Engineer: A histidine sits on a loop amid the hydrophobic and charged residues of our site on PTS sugar transporter subunit IIA, from Enorma phocaeensis.

The target sequence is: MLQPELFARNVQLQGGPDAYIDYLGSLCIAGEFADEDFIRDVHLRERISSTAFTERLAIPHSIDTYAARSFIAVLHNDTSIPWGRHDVNFVLLIGIAREDMGYFRDVLDIIIELFSSVDDTMRLMQTDTFEEFLRAFTHDLG

The starting nanobody is: QVQLQESGGGLVQAGGSLRLSCAASGNTISTLFMGWYRQAPGKEREFVAAIDWVGMIDYADSVKGRFTISRDNAKNTVYLQMNSLKPEDTAVYYCASIGKGYWGQGTQVTVSS

In silico complex, binder last:
């Protein structure tokens, strides 16, 4: 699910969450993980209610449109960005292929657990490269 | 393709509680964006609460702290626990599959002083 071509570092944009969804979405389209219909569905979901989950995390996702391949596209910023009522350092754009939906629920539980832990979140904050992020993200998966 | 059936409405005194249920068939609610809306006479239908497939929850400001949305995936059912009810909560309550445009028939909630 995590891919180096879907990892962005210290990107600051104008235009709020829509701009960041478009940015990460363009990486996903270029990698053939998703299409424009999927990204439109993510925008629609975000407009209904903010996907800021914790103080430091937003998890934009679709209403019910499947991705071509399951992915997590990551933005990791040292300087936070406004997202709803939160200021986040991580944006995880999530896409699920139809065949992976049941499997992905376990992954979502792990994401929630990681970002609910102050220690685990701070460990992720201290990473810089994709490889460091991947190691920290997967350290406690099992 | 999904059918939604609300239940649990009725007449209750102000300050009381009710629990609404929305049973779904024809699709699994654990993969859907599910919500509650309400419509009082002469007013537009308004958002009350929602829960999506990742488990994110949102509430209208007017009900936050008093209402709780939840789901039971094994029973394919979404719930709305309504506490500290006020006369202003009187409405027909609708369950919906947000984004898909499926609605239940509604259940009446009447809160008396």
């Amino acid at each position: 699910m995590l891919q180096p071509e879907l990892f962005a570092r210290n990107v600051q944009l104008q235009g709020g969450p829509d701009a960041y969804i478009d940015y990460l979405g363009s990486l996903c389209i270029a990698g053939e993980f998703a299409d424009e219909d999927f990204i439109r569905d993510v925008h629609l979901r975000e407009r209904i209610s903010s996907t800021a989950f914790t103080e430091r995390l937003a998890i934009p996702h679709s209403i019910d449109t499947y991705a071509a391949r399951s992915f997590i596209a990551v933005l990791h910023n040292d300087t936070s960005i406004p997202w709803g009522r939160h200021d986040v350092n991580f944006v995880l754009l999530i896409g699920i292929a139809r065949e992976d939906m049941g499997y992905f629920r376990d992954v979502l539980d792990i994401i929630i657990e990681l970002f609910s832990s102050v220690d685990d979140t701070m460990r992720l904050m201290q990473t810089d490269t994709f490889e460091e992020f991947l190691r920290a993200f997967t350290h406690d998966l099992g | 393709q999904v059918q939604l059936q609300e239940s649990g409405g009725g007449l209750v005194q102000a300050g009381g509680s009710l629990r609404l249920s929305c049973a779904a068939s024809g699709n699994t609610i654990s993969t859907l964006f599910m919500g509650w809306y309400r419509q009082a006479p002469g007013k537009e239908r308004e958002f009350v609460a929602a829960i999506d497939w990742v488990g994110m929850i949102d509430y209208a400001d007017s009900v936050k702290g008093r209402f709780t949305i939840s789901r039971d995936n094994a029973k394919n059912t979404v719930y709305l626990q309504m506490n500290s009810l006020k006369p202003e909560d009187t409405a027909v309550y609708y369950c919906a599959s947000i984004g898909k445009g499926y609605w239940g028939q509604g259940t009446q909630v009447t809160v008396s002083s």

How do they meet?

Analyst: Numbering sequentially along each chain, that histidine is H61, and the binder's CDR2 residues D52, W53, V54 and M56 gather around it. Binder D52 also pairs with target R45, F33 in CDR1 lies against target R45, I48 and I63, and K100 in CDR3 pairs with target D64. Every structure and binding effect we discuss is computed rather than measured.

Engineer: Call the best design so far the template. Does a mutant with M56Y, G99I and K100I retain, exceed or fall short of its binding?

Analyst: It falls far short in the prediction, with no reliable pose. Binder M56 rests on target T51, F53, I59 and H61, while G99 grazes target I63. Bulkier residues may crowd these spots, and isoleucine cannot keep K100's salt bridge, but the effects can't be separated. The starting design remains the template.

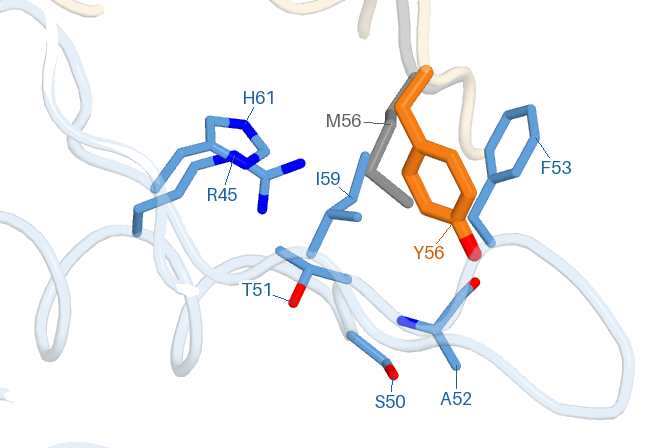
M56Y is laid onto the earlier pose near target T51, F53, I59 and H61, with the old side chain gray, the new one orange and target residues blue. In every panel, a dashed line is a polar contact in that particular model; the text counts only contacts that most of the models share.

Engineer: Is the mutant with F33W, D58E and K100R worth pursuing for binding?

Analyst: Yes, it is predicted to bind far better and becomes the template. The larger ring of binder W33 keeps the old contacts and extends to target S49. In CDR2, E58 hydrogen-bonds to that serine, which the shorter aspartate only brushes. Binder R100 bridges target D41 as well as D64, as suits its broad guanidinium group, and leans on I63. Binder T31 and L32 gain contact with target Y66 and D64 respectively, while M56 leaves the histidine. Longer reach plausibly helps, though no single substitution can take the credit.

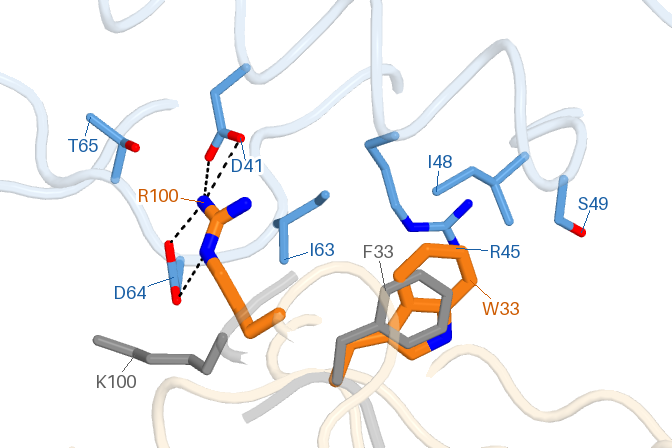
F33W and K100R are shown with target D41, R45, I48, S49, I63 and D64.

Engineer: Do W53F, V54I and R100Y leave binding intact?

Analyst: No, they severely impair predicted binding, and no convincing complex emerges. Binder W53 lies against target H61, I96 and L108 and hydrogen-bonds to the backbone of S62 and I63, whereas phenylalanine has no side-chain donor. Isoleucine adds bulk where binder V54 meets target H61 and L108, and tyrosine removes the charge facing D41 and D64. Any of these could contribute, and none is kept.

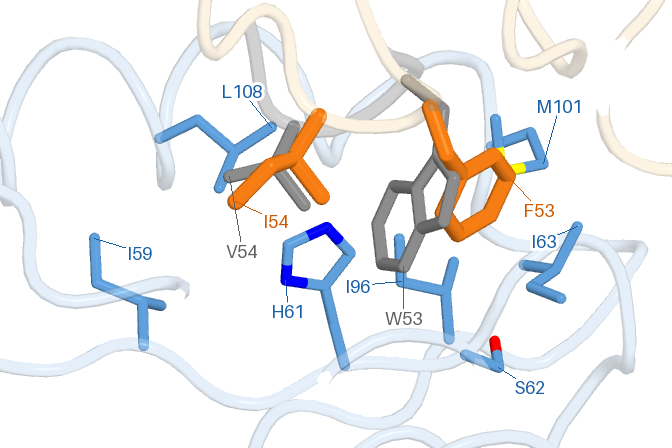
W53F and V54I are shown with target H61, S62, I63, I96 and L108.

Engineer: Does E58H alone weaken or strengthen binding?

Analyst: It greatly weakens modelled binding, leaving the pose uncertain, so E58 stays. The binder's glutamate hydrogen-bonds to target S49, and histidine probably cannot match its reach and geometry. Losing a negative charge in the neighbourhood of target R45 may also matter.

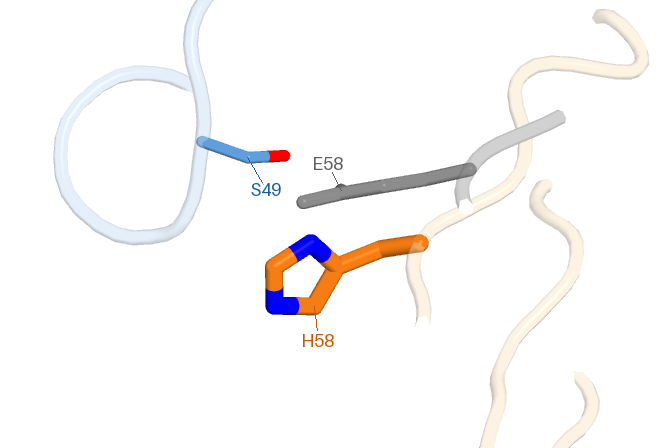
E58H is shown beside target S49.

Engineer: Does I29V, in CDR1, match, exceed or fall short of the template?

Analyst: It exceeds it in predicted binding and is carried forward. Neither side chain touches the target steadily, while binder T31 loses contact with target Y66, and binder W53 with target L108. The contacts don't explain the gain.

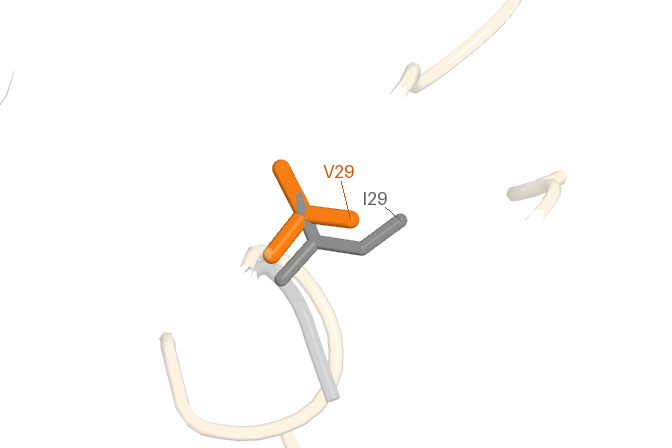
I29V is shown, with no target residue near enough to draw.

Engineer: Is the combination of S30Y, T31G and D52T worth pursuing?

Analyst: No, it is expected to bind far worse, with no dependable pose, so the template stands. Binder S30 skims target M101 and T31 rests on it, a side-chain contact glycine cannot supply. Binder D52 hydrogen-bonds to target H61 and forms a salt bridge with R45, which neutral threonine cannot do. That is a plausible cause, but the CDR1 changes may share the blame.

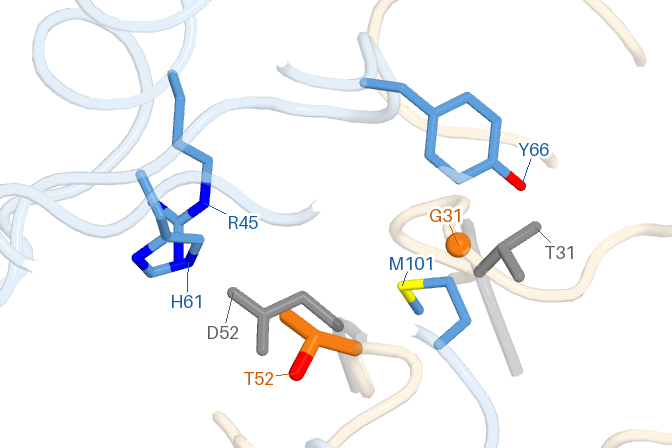
T31G and D52T are laid onto the earlier pose near target R45, H61, Y66 and M101.

Engineer: Does R100G leave binding intact?

Analyst: No, computed binding drops sharply, so R100 stays. Glycine gives up the salt bridges to target D41 and D64 and the contact with I63, and binder L32 also leaves target D64. Gains elsewhere, including binder S30's backbone hydrogen bond to target R105, don't compensate. This lone substitution suggests that arginine anchors CDR3 to the acidic patch, though glycine may also loosen the loop.

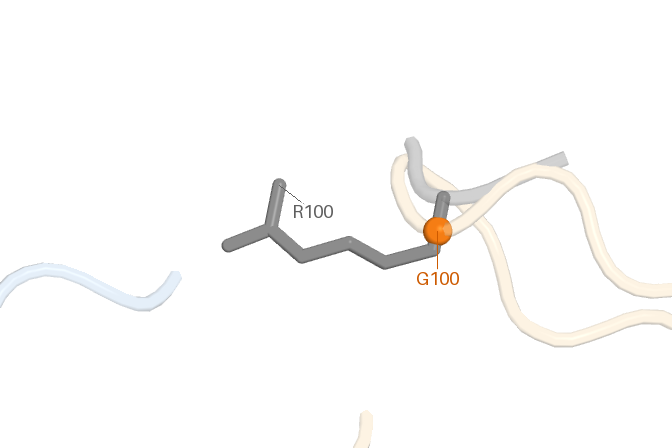
R100G is shown with the old binder laid onto the new pose and no target residue near enough to draw.

Engineer: Does I98W, in CDR3, weaken or strengthen binding?

Analyst: It weakens it greatly in the prediction and is dropped. Binder I98 only grazes target I63, and the mutant has no settled pose. There may be no room for an indole ring here, since a light contact need not mean an empty pocket.

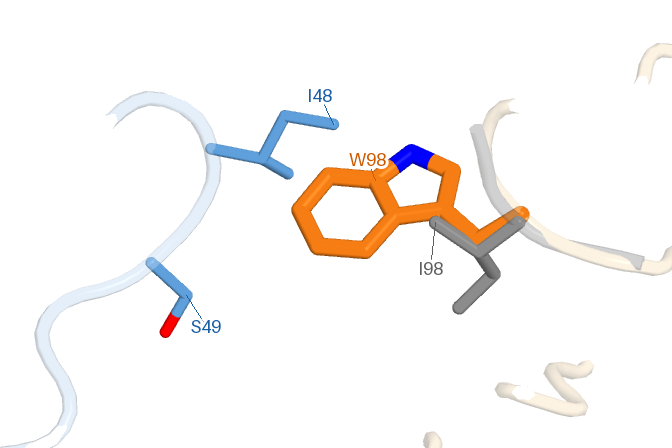
I98W is laid onto the earlier pose near target I48 and S49.

Engineer: With L32V, E58L and I98E, does binding hold, rise or fall short?

Analyst: Predicted binding falls far short, and the template is unchanged. The shorter V32 loses target D64, and binder L58 trades the hydrogen bond to target S49 for packing against R45 and I48. Binder E98 gains a salt bridge with the target's R98, but binder W33 loses target R45 and S49, and binder R100 loses target D41. The new contacts seem to come at the expense of more useful ones.

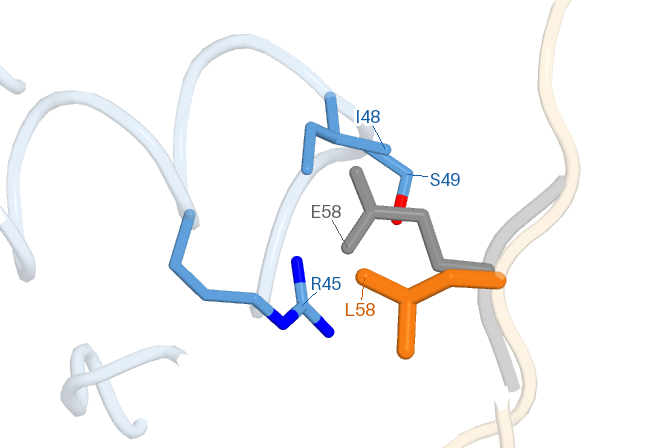
E58L is shown near target R45, I48 and S49, with the old binder laid onto the new pose.

Engineer: Is a CDR2 mutant with W53Y, M56D and E58K worth taking further?

Analyst: No, modelled binding is far worse, with no trustworthy pose. In the template, W53 spans target H61, I96, M101 and F104, which tyrosine may cover less fully. Aspartate puts a charge where binder M56 meets target T51 and I59, and lysine reverses the charge facing S49. Each is a possible cost, and none is carried forward.

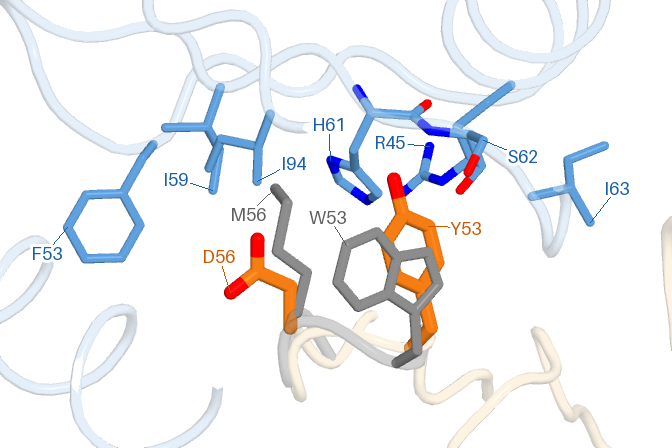
W53Y and M56D are laid onto the earlier pose near target F53, I59, H61 and S62.

Engineer: Does binding stay intact with L32I, E58K and I98E?

Analyst: No, it is predicted to suffer badly, and the binder's placement is unresolved. The substitutions reshape the side chain resting on target D64, replace the acceptor for target S49 with a cation, and put an acid near hydrophobic target I63. Losing binder E58 fits the earlier results, but isn't isolated here. The template stays.

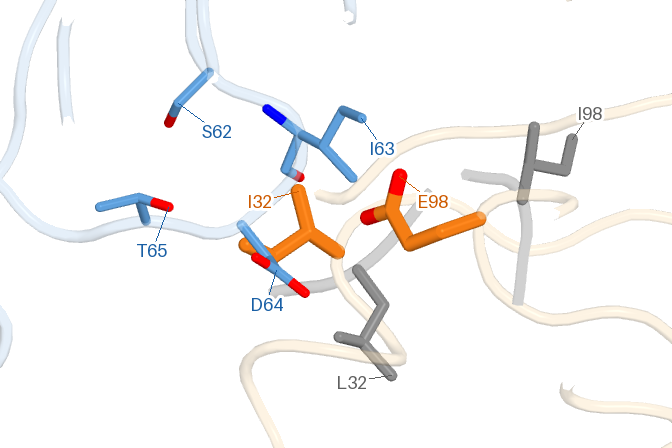
L32I and I98E are laid onto the earlier pose near target S62, I63, D64 and T65.

Engineer: Do W53N, E58L and G99Q weaken or strengthen binding?

Analyst: They greatly weaken computed binding, give no clear pose and are set aside. Asparagine is probably too small and polar for the hydrophobic surface under binder W53, and leucine's side chain cannot hydrogen-bond to target S49. Binder G99 lightly touches target L44, I48 and I63, where glutamine may fit poorly.

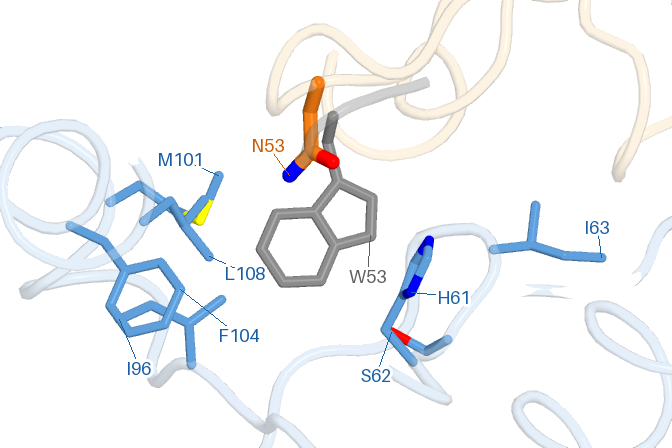
W53N is laid onto the earlier pose near target H61, I96, M101 and F104.

Engineer: Does the mutant with T28P, V54L and G101D retain, exceed or fall short of the template's binding?

Analyst: It exceeds it in the prediction and becomes the template. Binder L54 keeps valine's contacts with target H61 and L108 and also reaches I94, as suits a longer hydrophobic side chain. Binder positions 28 in CDR1 and 101 in CDR3 make no lasting contact before or after, and L32 eases off target D64. Leucine offers the most visible explanation, but the other substitutions could act through loop shape.

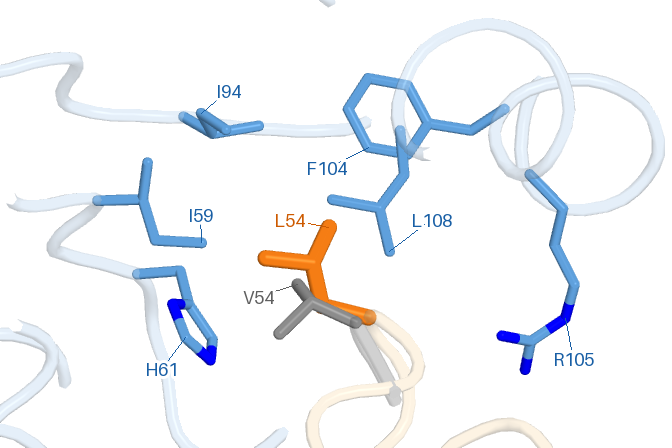
V54L is shown with target H61, I94 and L108.

Engineer: Are L32F, I98Y and R100D together worth pursuing?

Analyst: No, expected binding is far worse, with no credible pose, so the template holds. Aspartate replaces the arginine that pairs with target D41 and D64, probably turning attraction into repulsion. The aromatic rings also add bulk where binder L32 and I98 only skim the surface around target I63.

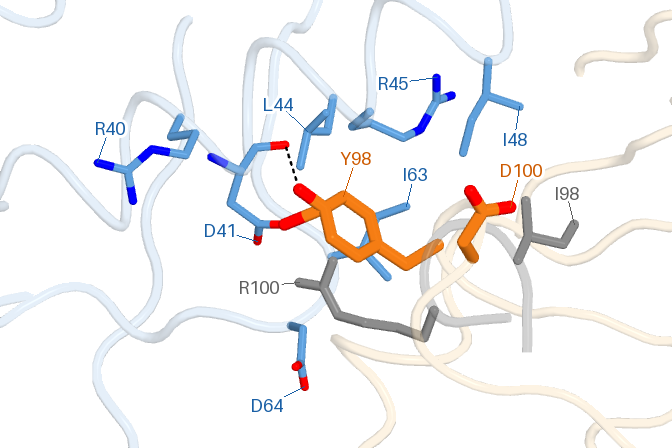
I98Y and R100D are shown with target D41, I48, I63 and D64.

Engineer: Do D52E, L54S and M56W leave binding intact?

Analyst: No, they heavily impair predicted binding and leave the pose undetermined, so none is kept. Glutamate preserves the charge but may overshoot target R45 and H61. Serine offers little to hydrophobic target I94 and L108, and tryptophan may be too bulky where flexible methionine fits against target T51, I59 and H61.

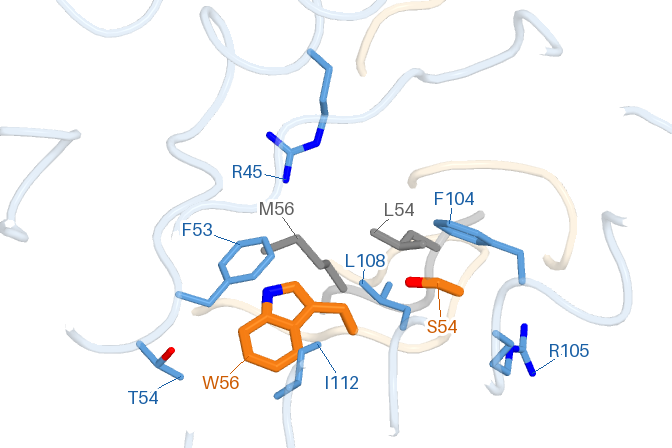
L54S and M56W are shown with target R45, F53, F104 and L108.

Engineer: Does L32F by itself weaken or strengthen binding?

Analyst: It weakens modelled binding, so L32 stays. Leucine just brushes target I63 and D64, whereas phenylalanine lies against D64, Y66 and M101. Binder framework residue R71 is also no longer close to the like-charged target R105. These changes look favorable, so the contacts don't account for the loss.

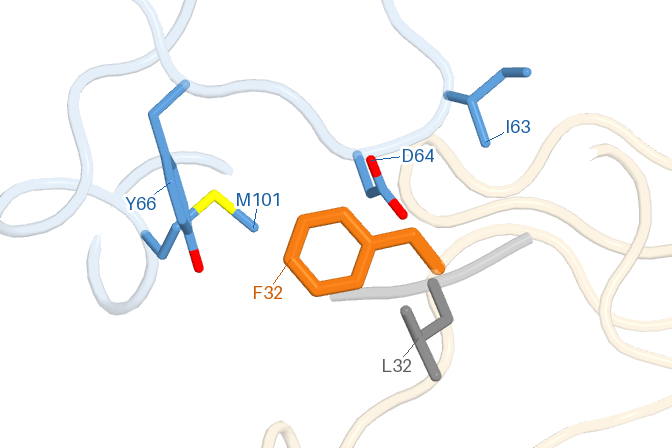
L32F is shown with target I63, D64, Y66 and M101.

Engineer: Which design comes out best overall?

Analyst: The one carrying T28P, I29V, F33W, V54L, D58E, K100R and G101D. It is predicted to bind far better than the start, with a confidently modelled interface.

Its sequence is: QVQLQESGGGLVQAGGSLRLSCAASGNPVSTLWMGWYRQAPGKEREFVAAIDWLGMIEYADSVKGRFTISRDNAKNTVYLQMNSLKPEDTAVYYCASIGRDYWGQGTQVTVSS

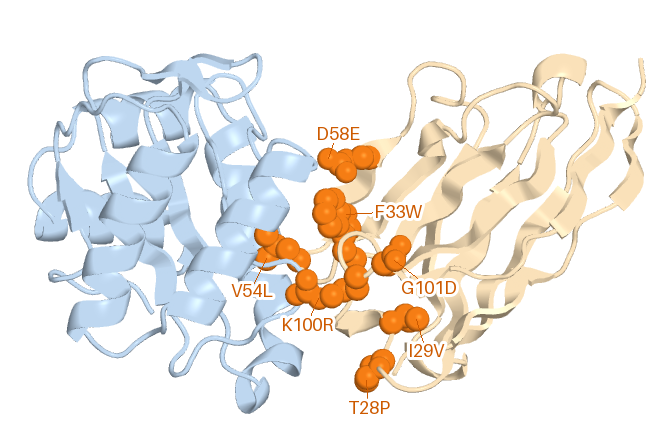
The whole final complex shows the target in pale blue and the binder in pale orange, with side chains that differ from the start as orange spheres.

Engineer: What does this target want from a binder?

Analyst: The predictions favor a CDR2 that surrounds target H61. That means a short acid at binder position 52 for target R45, tryptophan at 53 for the hydrophobic surface and nearby backbone, leucine at 54 reaching target I94, and flexible methionine at 56. Beside them, tryptophan at 33 covers target R45, I48, S49 and I63. These preferences rest on contacts and combined substitutions. Single substitutions support glutamate at 58 facing target S49, arginine at 100 facing target D41 and D64, and, for unclear reasons, valine at 29.

The predictions disfavor removing or reversing those binder charges, shrinking W53, and placing large aromatic residues at 32 or 98, and possibly at 56.